# Fitting an antibody to the helices of a zinc ribbon protein

A helical surface that mixes hydrocarbon with charge poses a chemical problem: a binder must cover the nonpolar side chains without stranding their charged neighbors away from water. Here the target is a C4-type zinc ribbon domain-containing protein from Lentisphaerota, and the binder is an antibody Fv. All structures and binding effects described here are predicted, not measured.

Target sequence: MRDLLTALLELQELEIVLEESQIVHGDATAQVAVALTARIGRLRAGVSTQDLRRFDALRRSGPAVVRERGGTCGGCHLNVTRGDLNRMRRCEVDWVCPNCGRYLFLSEPRPSAVE

Starting Fv: VH: EVQLVQSGAEVKKPGSSVKVSCKASGGTFFIPRINWVRQAPGQGLEWMGGIIPQLDLANYAQKFQGRVTITADESTSTAYMELSSLRSEDTAVYFCARTLLRYKRYLDIWGQGTMVTVSS VL: QSVLTQPPSASGTPGLRVTISCSGSSSYFARYILNWYQHLPGTAPKLLIHSYTKRPSGVPDRFSGSKSGTSASLAISGLQSEDEADYYCAAVDRGLTTSVFGGGTKLTVL

Modelled complex:
């Protein structure tokens, strides 16, 4: 699950950078756009069709992958219960916000945390 | 949070090469450009080039074209600058500095600098 | 051939205001986002102003930036002896491939 979210986070960032680069015209912009497109293509090839459909659908309205911080979803800003977070960390459920459906990249637990 | 840590000072002879490293720590999912900037004694800051590590795409200032090679190892989050055919005029402090490709067009985090002395 | 031109030196009196200019050609100025850096010898440069006018967190509000045409200015009000440093305007190309520094301005506080 962490590997999938790491890939989707990079994919999201690359797509945003590509979108921004296409508003600026110039030869150097063309080189960057080509390199971005190539890397995006390679990342997408390593992600399941189902995950890509979900990712692309979420991306139409904002970020598809967000961080969890202090038990809060970075997308909808609602709390995710400690029980849900612990189940996700144990890989018993997918790393998805139960409130908004975005992919939820969990923070590392503190060193004194159990688990 | 994010830091750039450079390799230590170097003393080199004319005609040799130097390779300075710049390791990013603290983790980030943003796409950086790692820039190299130097300052020779009594001179101003001078941009040498930079690399976007995830794209393996390097660009160089015209003055350094042919003498500088900038590379990166994405797996170790480390960028390298190699300057060849060293002359005494290349004696300088060499900095790495980060630009995030999204939202920002400035050097937001700087390494501590690496002194390179070229003497016989 | 510098794309960004600064005066090589400036001076000011403690408590007063000083400005440092930076100018460039109109064709290049449209391609760039301009920033200001403070450099104290023996340290790494420090970002003072980004995107012509924006002050990052932790920079005192006596530092300000402005833009007019193909020219930008850094202003330092309430000048302090600690402000004695080198000041650089610098730009990152909107095409994400190059950066350039002005020649720098050595500020002396008398």
């Amino acid at each position: 699950m962490r590997d999938l979210l790491t890939a989707l986070l990079e994919l999201q960032e690359l797509e945003i950078v590509l979108e921004e680069s296409q508003i600026v015209h110039g030869d150097a912009t063309a080189q960057v756009a080509v390199a971005l497109t190539a890397r995006i293509g390679r990342l997408r090839a390593g992600v399941s069709t189902q995950d890509l459909r979900r990712f692309d659908a979420l991306r139409r309205s904002g970020p598809a992958v967000v961080r969890e911080r202090g038990g809060t979803c970075g997308g909808c800003h609602l709390n995710v219960t400690r029980g849900d977070l612990n189940r996700m960390r144990r890989c018993e459920v997918d790393w998805v916000c139960p409130n908004c459906g975005r992919y939820l990249f969990l923070s590392e637990p503190r060193p004194s945390a159990v688990e | 949070e994010v830091q750039l840590v450079q390799s230590g000072a170097e003393v080199k002879k004319p005609g040799s090469s130097v390779k300075v490293s710049c390791k990013a720590s603290g983790g980030t999912f943003f796409i950086p450009r790692i820039n190299w900037v130097r300052q020779a004694p009594g001179q101003g800051l001078e941009w040498m080039g930079g690399i976007i590590p995830q794209l393996d795409l390097a660009n160089y200032a015209q003055k350094f074209q042919g003498r500088v090679t900038i590379t990166a190892d994405e797996s170790t989050s480390t960028a390298y600058m190699e300057l060849s055919s060293l002359r005494s005029e290349d004696t300088a402090v060499y900095f790495c500095a980060r630009t995030l490709l999204r939202y920002k067009r400035y050097l937001d985090i700087w390494g501590q600098g690496t002194m390179v002395t070229v003497s016989s | 051939q510098s794309v960004l031109t600064q005066p090589p030196s400036a001076s000011g009196t403690p408590g007063l205001r000083v400005t440092i200019s930076c100018s460039g050609s109109s064709s290049y100025f449209a391609r760039y986002i301009l920033n200001w850096y403070q450099h104290l010898p023996g340290t790494a440069p420090k970002l003072l102003i980004h995107s012509y006018t924006k002050r990052p967190s932790g920079v005192p509000d006596r530092f300000s930036g402005s833009k007019s045409g193909t020219s930008a200015s850094l202003a330092i009000s309430g000048l302090q002896s600690e402000d004695e440093a080198d000041y650089y305007c610098a730009a990152v190309d909107r095409g994400l491939t190059t950066s350039v520094f002005g020649g720098g301005t050595k500020l002396t506080v008398l």

Numbering runs sequentially along each chain, and antibody residues are marked VH or VL.

In the starting model, VH F29, F30 and I31 of CDR-H1 lie over the region around target L9, E13 and L14. VH L55 and L57 of CDR-H2 cover target Q31, V32, A35 and L36. From CDR-H3, VH L101 meets target V17, and VH R102 forms a salt bridge with target E13. Each trial is compared with the working design, the best so far.

## Trial 1: VH F29L + I31A + Q54T + R105Y

This combination is computed to be strongly unfavorable. In the working design, VH F29 rests against target L9, R67 and F105, VH I31 against E13 and L14, and VH Q54 makes a backbone hydrogen bond with R39. VH R105 has no consistent partner. The variant cannot be placed reliably, so its contacts are unknown. Shrinking the hydrophobic side chains may leave gaps, but no substitution can be blamed individually.

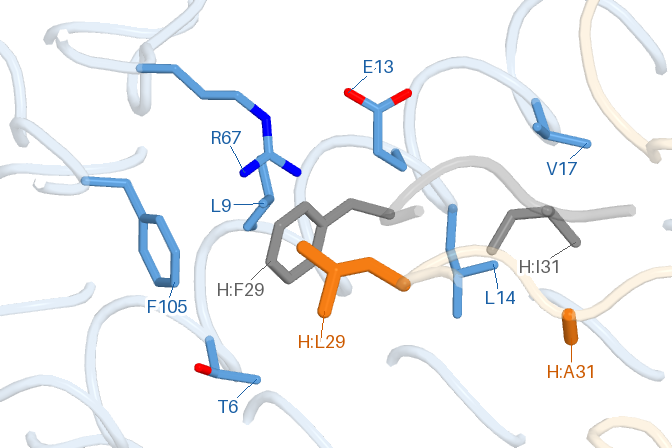
VH F29L and I31A near target L9, E13, L14 and R67, with old side chains gray, new ones orange and target residues blue. Dashes in these pictures mark polar contacts in a single prediction; a bond that most other predictions lack is treated as absent in the text.

## Trial 2: VH F30L + R102D

The pair is computed to be highly unfavorable, and the binding mode becomes uncertain. VH F30 and R102 both contact target E13 beforehand, with the arginine also lying along I16. Aspartate would replace a salt bridge with a negative charge near a glutamate, a plausible penalty, though VH F30L may contribute.

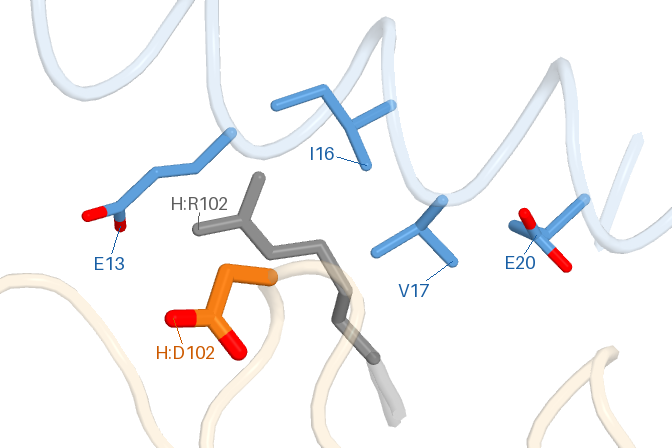
VH R102D with target E13, I16, V17 and E20.

## Trial 3: VH L55M + VL G95Q

Together these substitutions are computed to be very unfavorable. VH L55 normally nestles against target A35 and L36, while VL G95 grazes V24, A28 and T29. No dependable complex emerges. Flexible methionine may fit less snugly than leucine, or glutamine may crowd the space beside glycine.

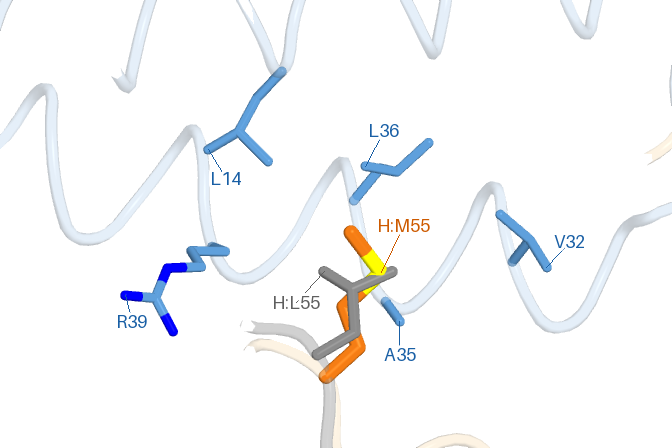
VH L55M with target L14, V32, A35, L36 and R39.

## Trial 4: VH I52R + L57Y + L101T + VL G95A

A strongly unfavorable effect is computed for this set. VH I52 skims target V32, VH L57 covers Q31 and V32, VH L101 meets V17, and VL G95 lies close to the surface. The variant's placement is unresolved, but adding charge, bulk and polarity beside target valines could well spoil their hydrophobic contacts.

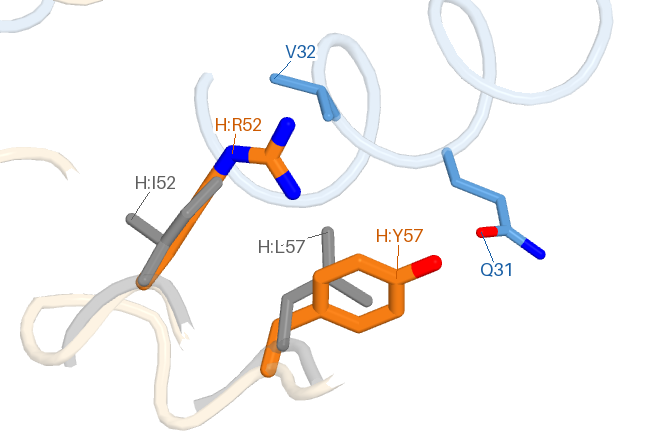
VH L57Y and I52R overlaid on the earlier pose, beside target Q31 and V32.

## Trial 5: VH Y103R + R105Y

This exchange is computed to be favorable, and both substitutions enter the working design. Neither original side chain holds a steady target contact. Now VH Y105 lies against target H25 and hydrogen-bonds to it, while VH R103 brushes E20 and V24. The ring contact and a positive charge near glutamate may outweigh the loss of contact between VL T97 and target A28. VH R105Y also appeared in trial 1, showing how little a group's outcome says about each member.

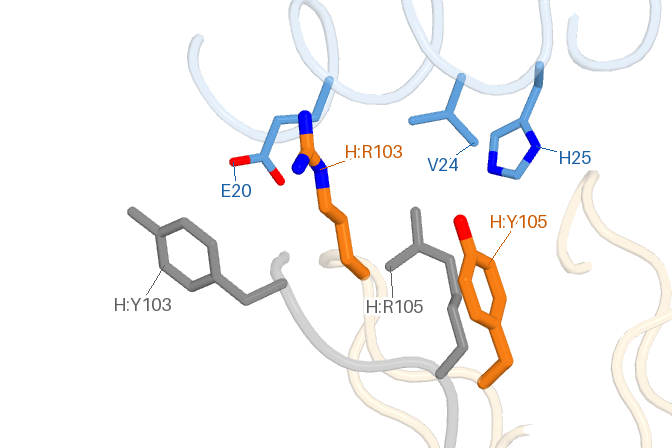
VH R105Y and Y103R with target E20, V24 and H25.

## Trial 6: VH I52Y + VL R94G

These changes are computed to be sharply unfavorable, leaving no trustworthy pose. The original contacts are too light to explain this: VH I52 just reaches target V32, and VL R94 just reaches H25. Tyrosine might be too bulky, or glycine might loosen CDR-L3.

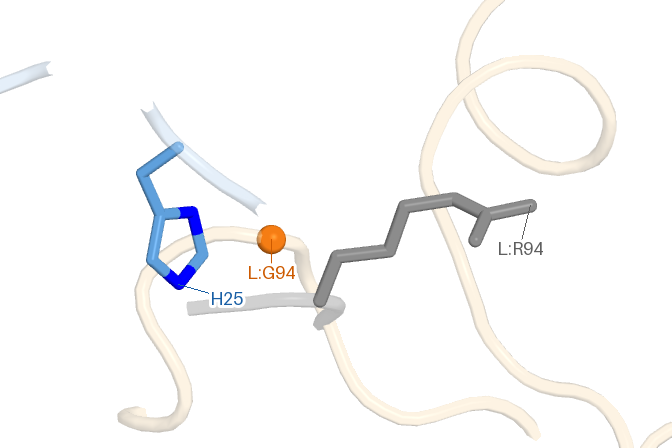
VL R94G beside target H25.

## Trial 7: VH N59L + R102Y

The computed effect is strongly unfavorable. VH L59 gains contact with target V32 but lacks the asparagine's hydrogen bond to Q31. VH Y102 still lies against target E13 and I16, without the salt bridge. The Fv shifts, and VH Q54 and E74 lose their polar links to target R39.

New contacts form, including a hydrogen bond from VH Y105 to target E20, and VH E74 is relieved of its like-charge approach to target E10. These gains apparently cannot replace the original polar pairings.

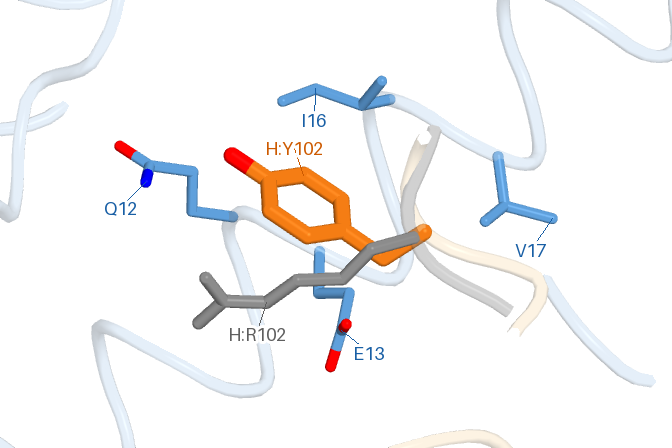
VH R102Y with target Q12, E13, I16 and V17, the old binder overlaid on the new pose.

## Trial 8: VH F30R + VL V92I + L96W + T98S

This set is computed to be favorable and is carried forward whole. Where VH F30 only grazed target E13, arginine forms a salt bridge. VL L96 had no regular partner, but the larger tryptophan reaches target V17. Matching charge to glutamate and a broad ring to valine probably explains the gain, though neither is tested alone. VL positions 92 and 98 lack steady target contacts before and after.

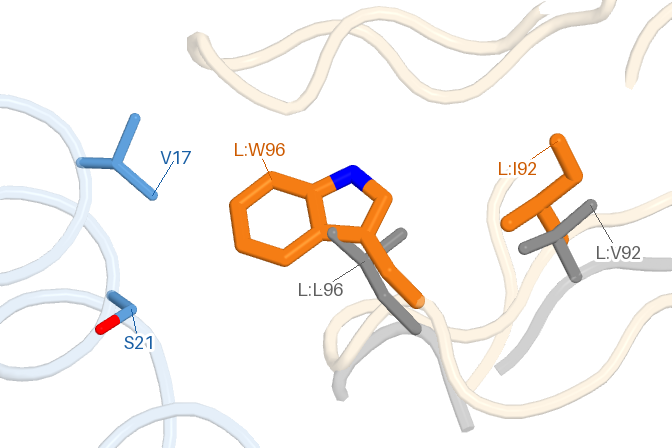
VL L96W and V92I with target V17 and S21.

## Trial 9: VH I31E + L55M + L57Q + N59E

These substitutions are computed to be highly unfavorable, and the complex is no longer well defined. VH I31E would put a carboxylate beside target E13 and L14. The others alter the leucines covering target V32, A35 and L36 and the asparagine bonded to Q31. Charge repulsion and poorer hydrophobic coverage are both reasonable suspects.

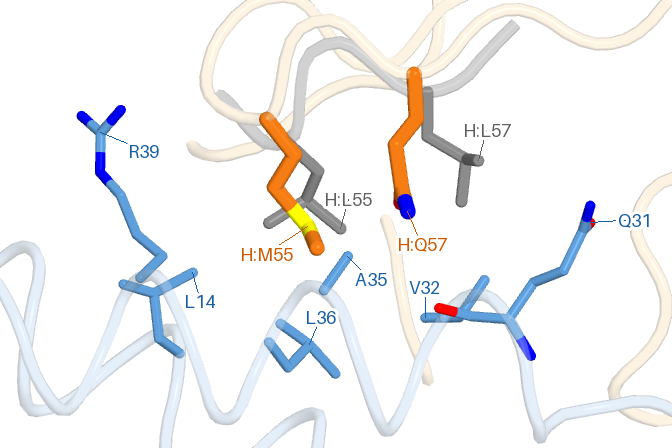
VH L55M and L57Q overlaid on the earlier pose, with target Q31, V32, A35, L36 and R39.

## Trial 10: VH Q54N + VL R94H

The pair is computed to be favorable and joins the working design. Shortening the amide at VH 54 trades the backbone hydrogen bond with target R39 for a hydrogen bond to E10. VL R94 has no persistent contact by this stage, whereas histidine sits against target H25 and hydrogen-bonds to it. VH R102 also gains contact with target V17, and VL W96 with S21, suggesting that the shorter side chains allow a closer overall fit.

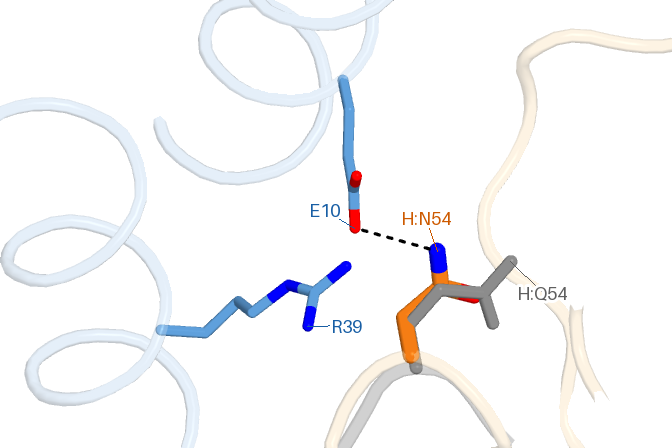
VH Q54N with target E10 and R39.

## Trial 11: VH R30L + I31G + R33A + VL I92T

Here the change is computed to be very unfavorable, with no reliable placement of the Fv. It removes the charge that pairs VH R30 with target E13 and the VH I31 side chain that covers E13 and L14, either of which could matter. VH R33 and VL I92 have no steady target contacts, though they may support their loops.

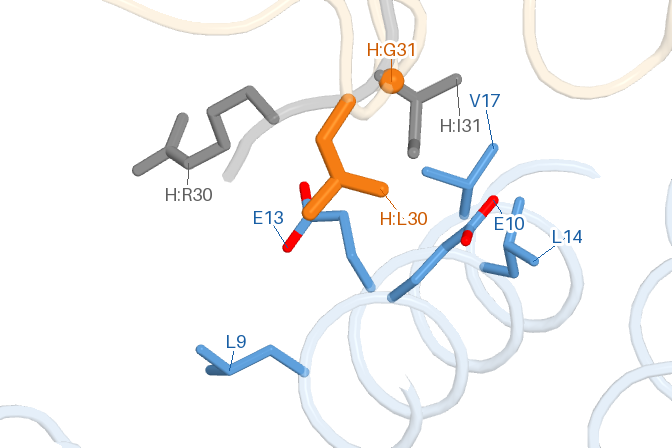
VH R30L and I31G overlaid on the earlier pose, near target E10, E13 and L14.

## Trial 12: VH P32T + VL G95N

This pair is computed to be strongly unfavorable. VL N95 rests on target A30, where glycine skimmed A28, T29 and V32. Neither residue at VH 32 steadily contacts the target, yet VH F29 loses target L9 and R67, and VH N54 loses its bond to E10, even as VH R30 gains contact there. Proline may hold CDR-H1 in shape, or the asparagine may nudge the whole Fv.

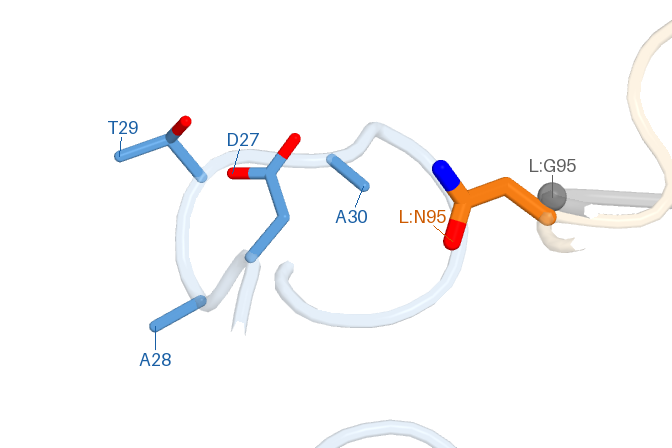
VL G95N with target D27, A28, T29 and A30.

## Trial 13: VH R30L + VL H94I

These substitutions are computed to be unfavorable, though less severely than those in trial 12. VH L30 merely brushes target E13, while VL I94 gives up H25 and only grazes T29. The salt bridge from VH R102 to target E20 also disappears. Aliphatic side chains cannot supply the charge pairing and hydrogen bonding of the residues they replace, which likely accounts for the decline.

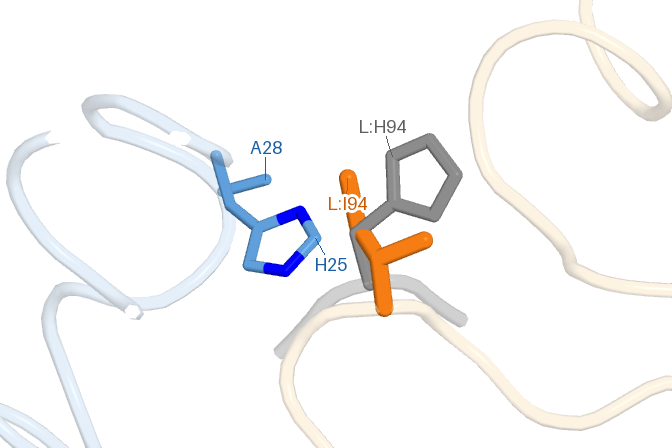
VL H94I with target H25 and A28.

## Trial 14: VH F29T + L57I

The outcome is computed to be strongly unfavorable. VH T29 retains target L9 but loses R67, which the phenyl ring reached. VH I57 keeps target Q31 and V32 and adds A35. Elsewhere, VH N54 loses its bond to target E10, and VH R102 loses V17 and E20. Removing the ring may unsettle the interface, although isoleucine's different branching could also contribute.

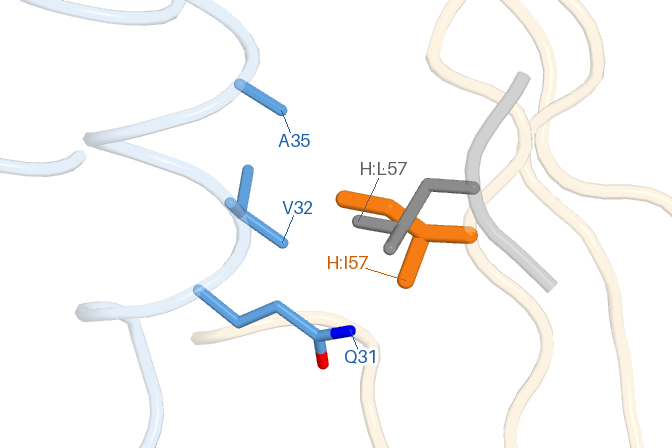
VH L57I with target Q31, V32 and A35.

## What the target asks of a binder

The best design comes from trial 10 and carries VH F30R + Q54N + Y103R + R105Y and VL V92I + R94H + L96W + T98S. Its predicted binding is far better than that of the starting Fv, and its interface is modelled with confidence.

Final Fv: VH: EVQLVQSGAEVKKPGSSVKVSCKASGGTFRIPRINWVRQAPGQGLEWMGGIIPNLDLANYAQKFQGRVTITADESTSTAYMELSSLRSEDTAVYFCARTLLRRKYYLDIWGQGTMVTVSS VL: QSVLTQPPSASGTPGLRVTISCSGSSSYFARYILNWYQHLPGTAPKLLIHSYTKRPSGVPDRFSGSKSGTSASLAISGLQSEDEADYYCAAIDHGWTSSVFGGGTKLTVL

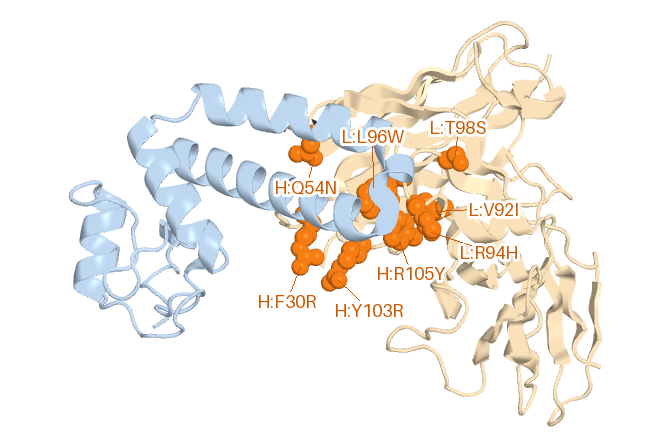
The whole final complex, with the target pale blue, the binder pale orange and side chains that differ from the start shown as orange spheres.

The predictions favor positive charge along the target's acidic stripe: VH R30 and R102 pair with E13, and VH R102 and R103 meet E20. They favor hydrophobic coverage alongside it, with VH F29 on target L9 and R67, VH I31 on L14, VH L55 and L57 across V32 to L36, and VH L101 and VL W96 on V17. Compact polar side chains complete the fit, with VH N54 bonding to target E10, VH N59 to Q31 and VL H94 to H25.

Because substitutions were tried in groups, the cautions are inferences. The predictions argue against acidic residues near target E13, smaller side chains at VH 29 and 31, and hydrophobic replacements for the polar partners. They also favor leaving VH P32, VH I52 and VL G95 alone, despite their scant contact with the target.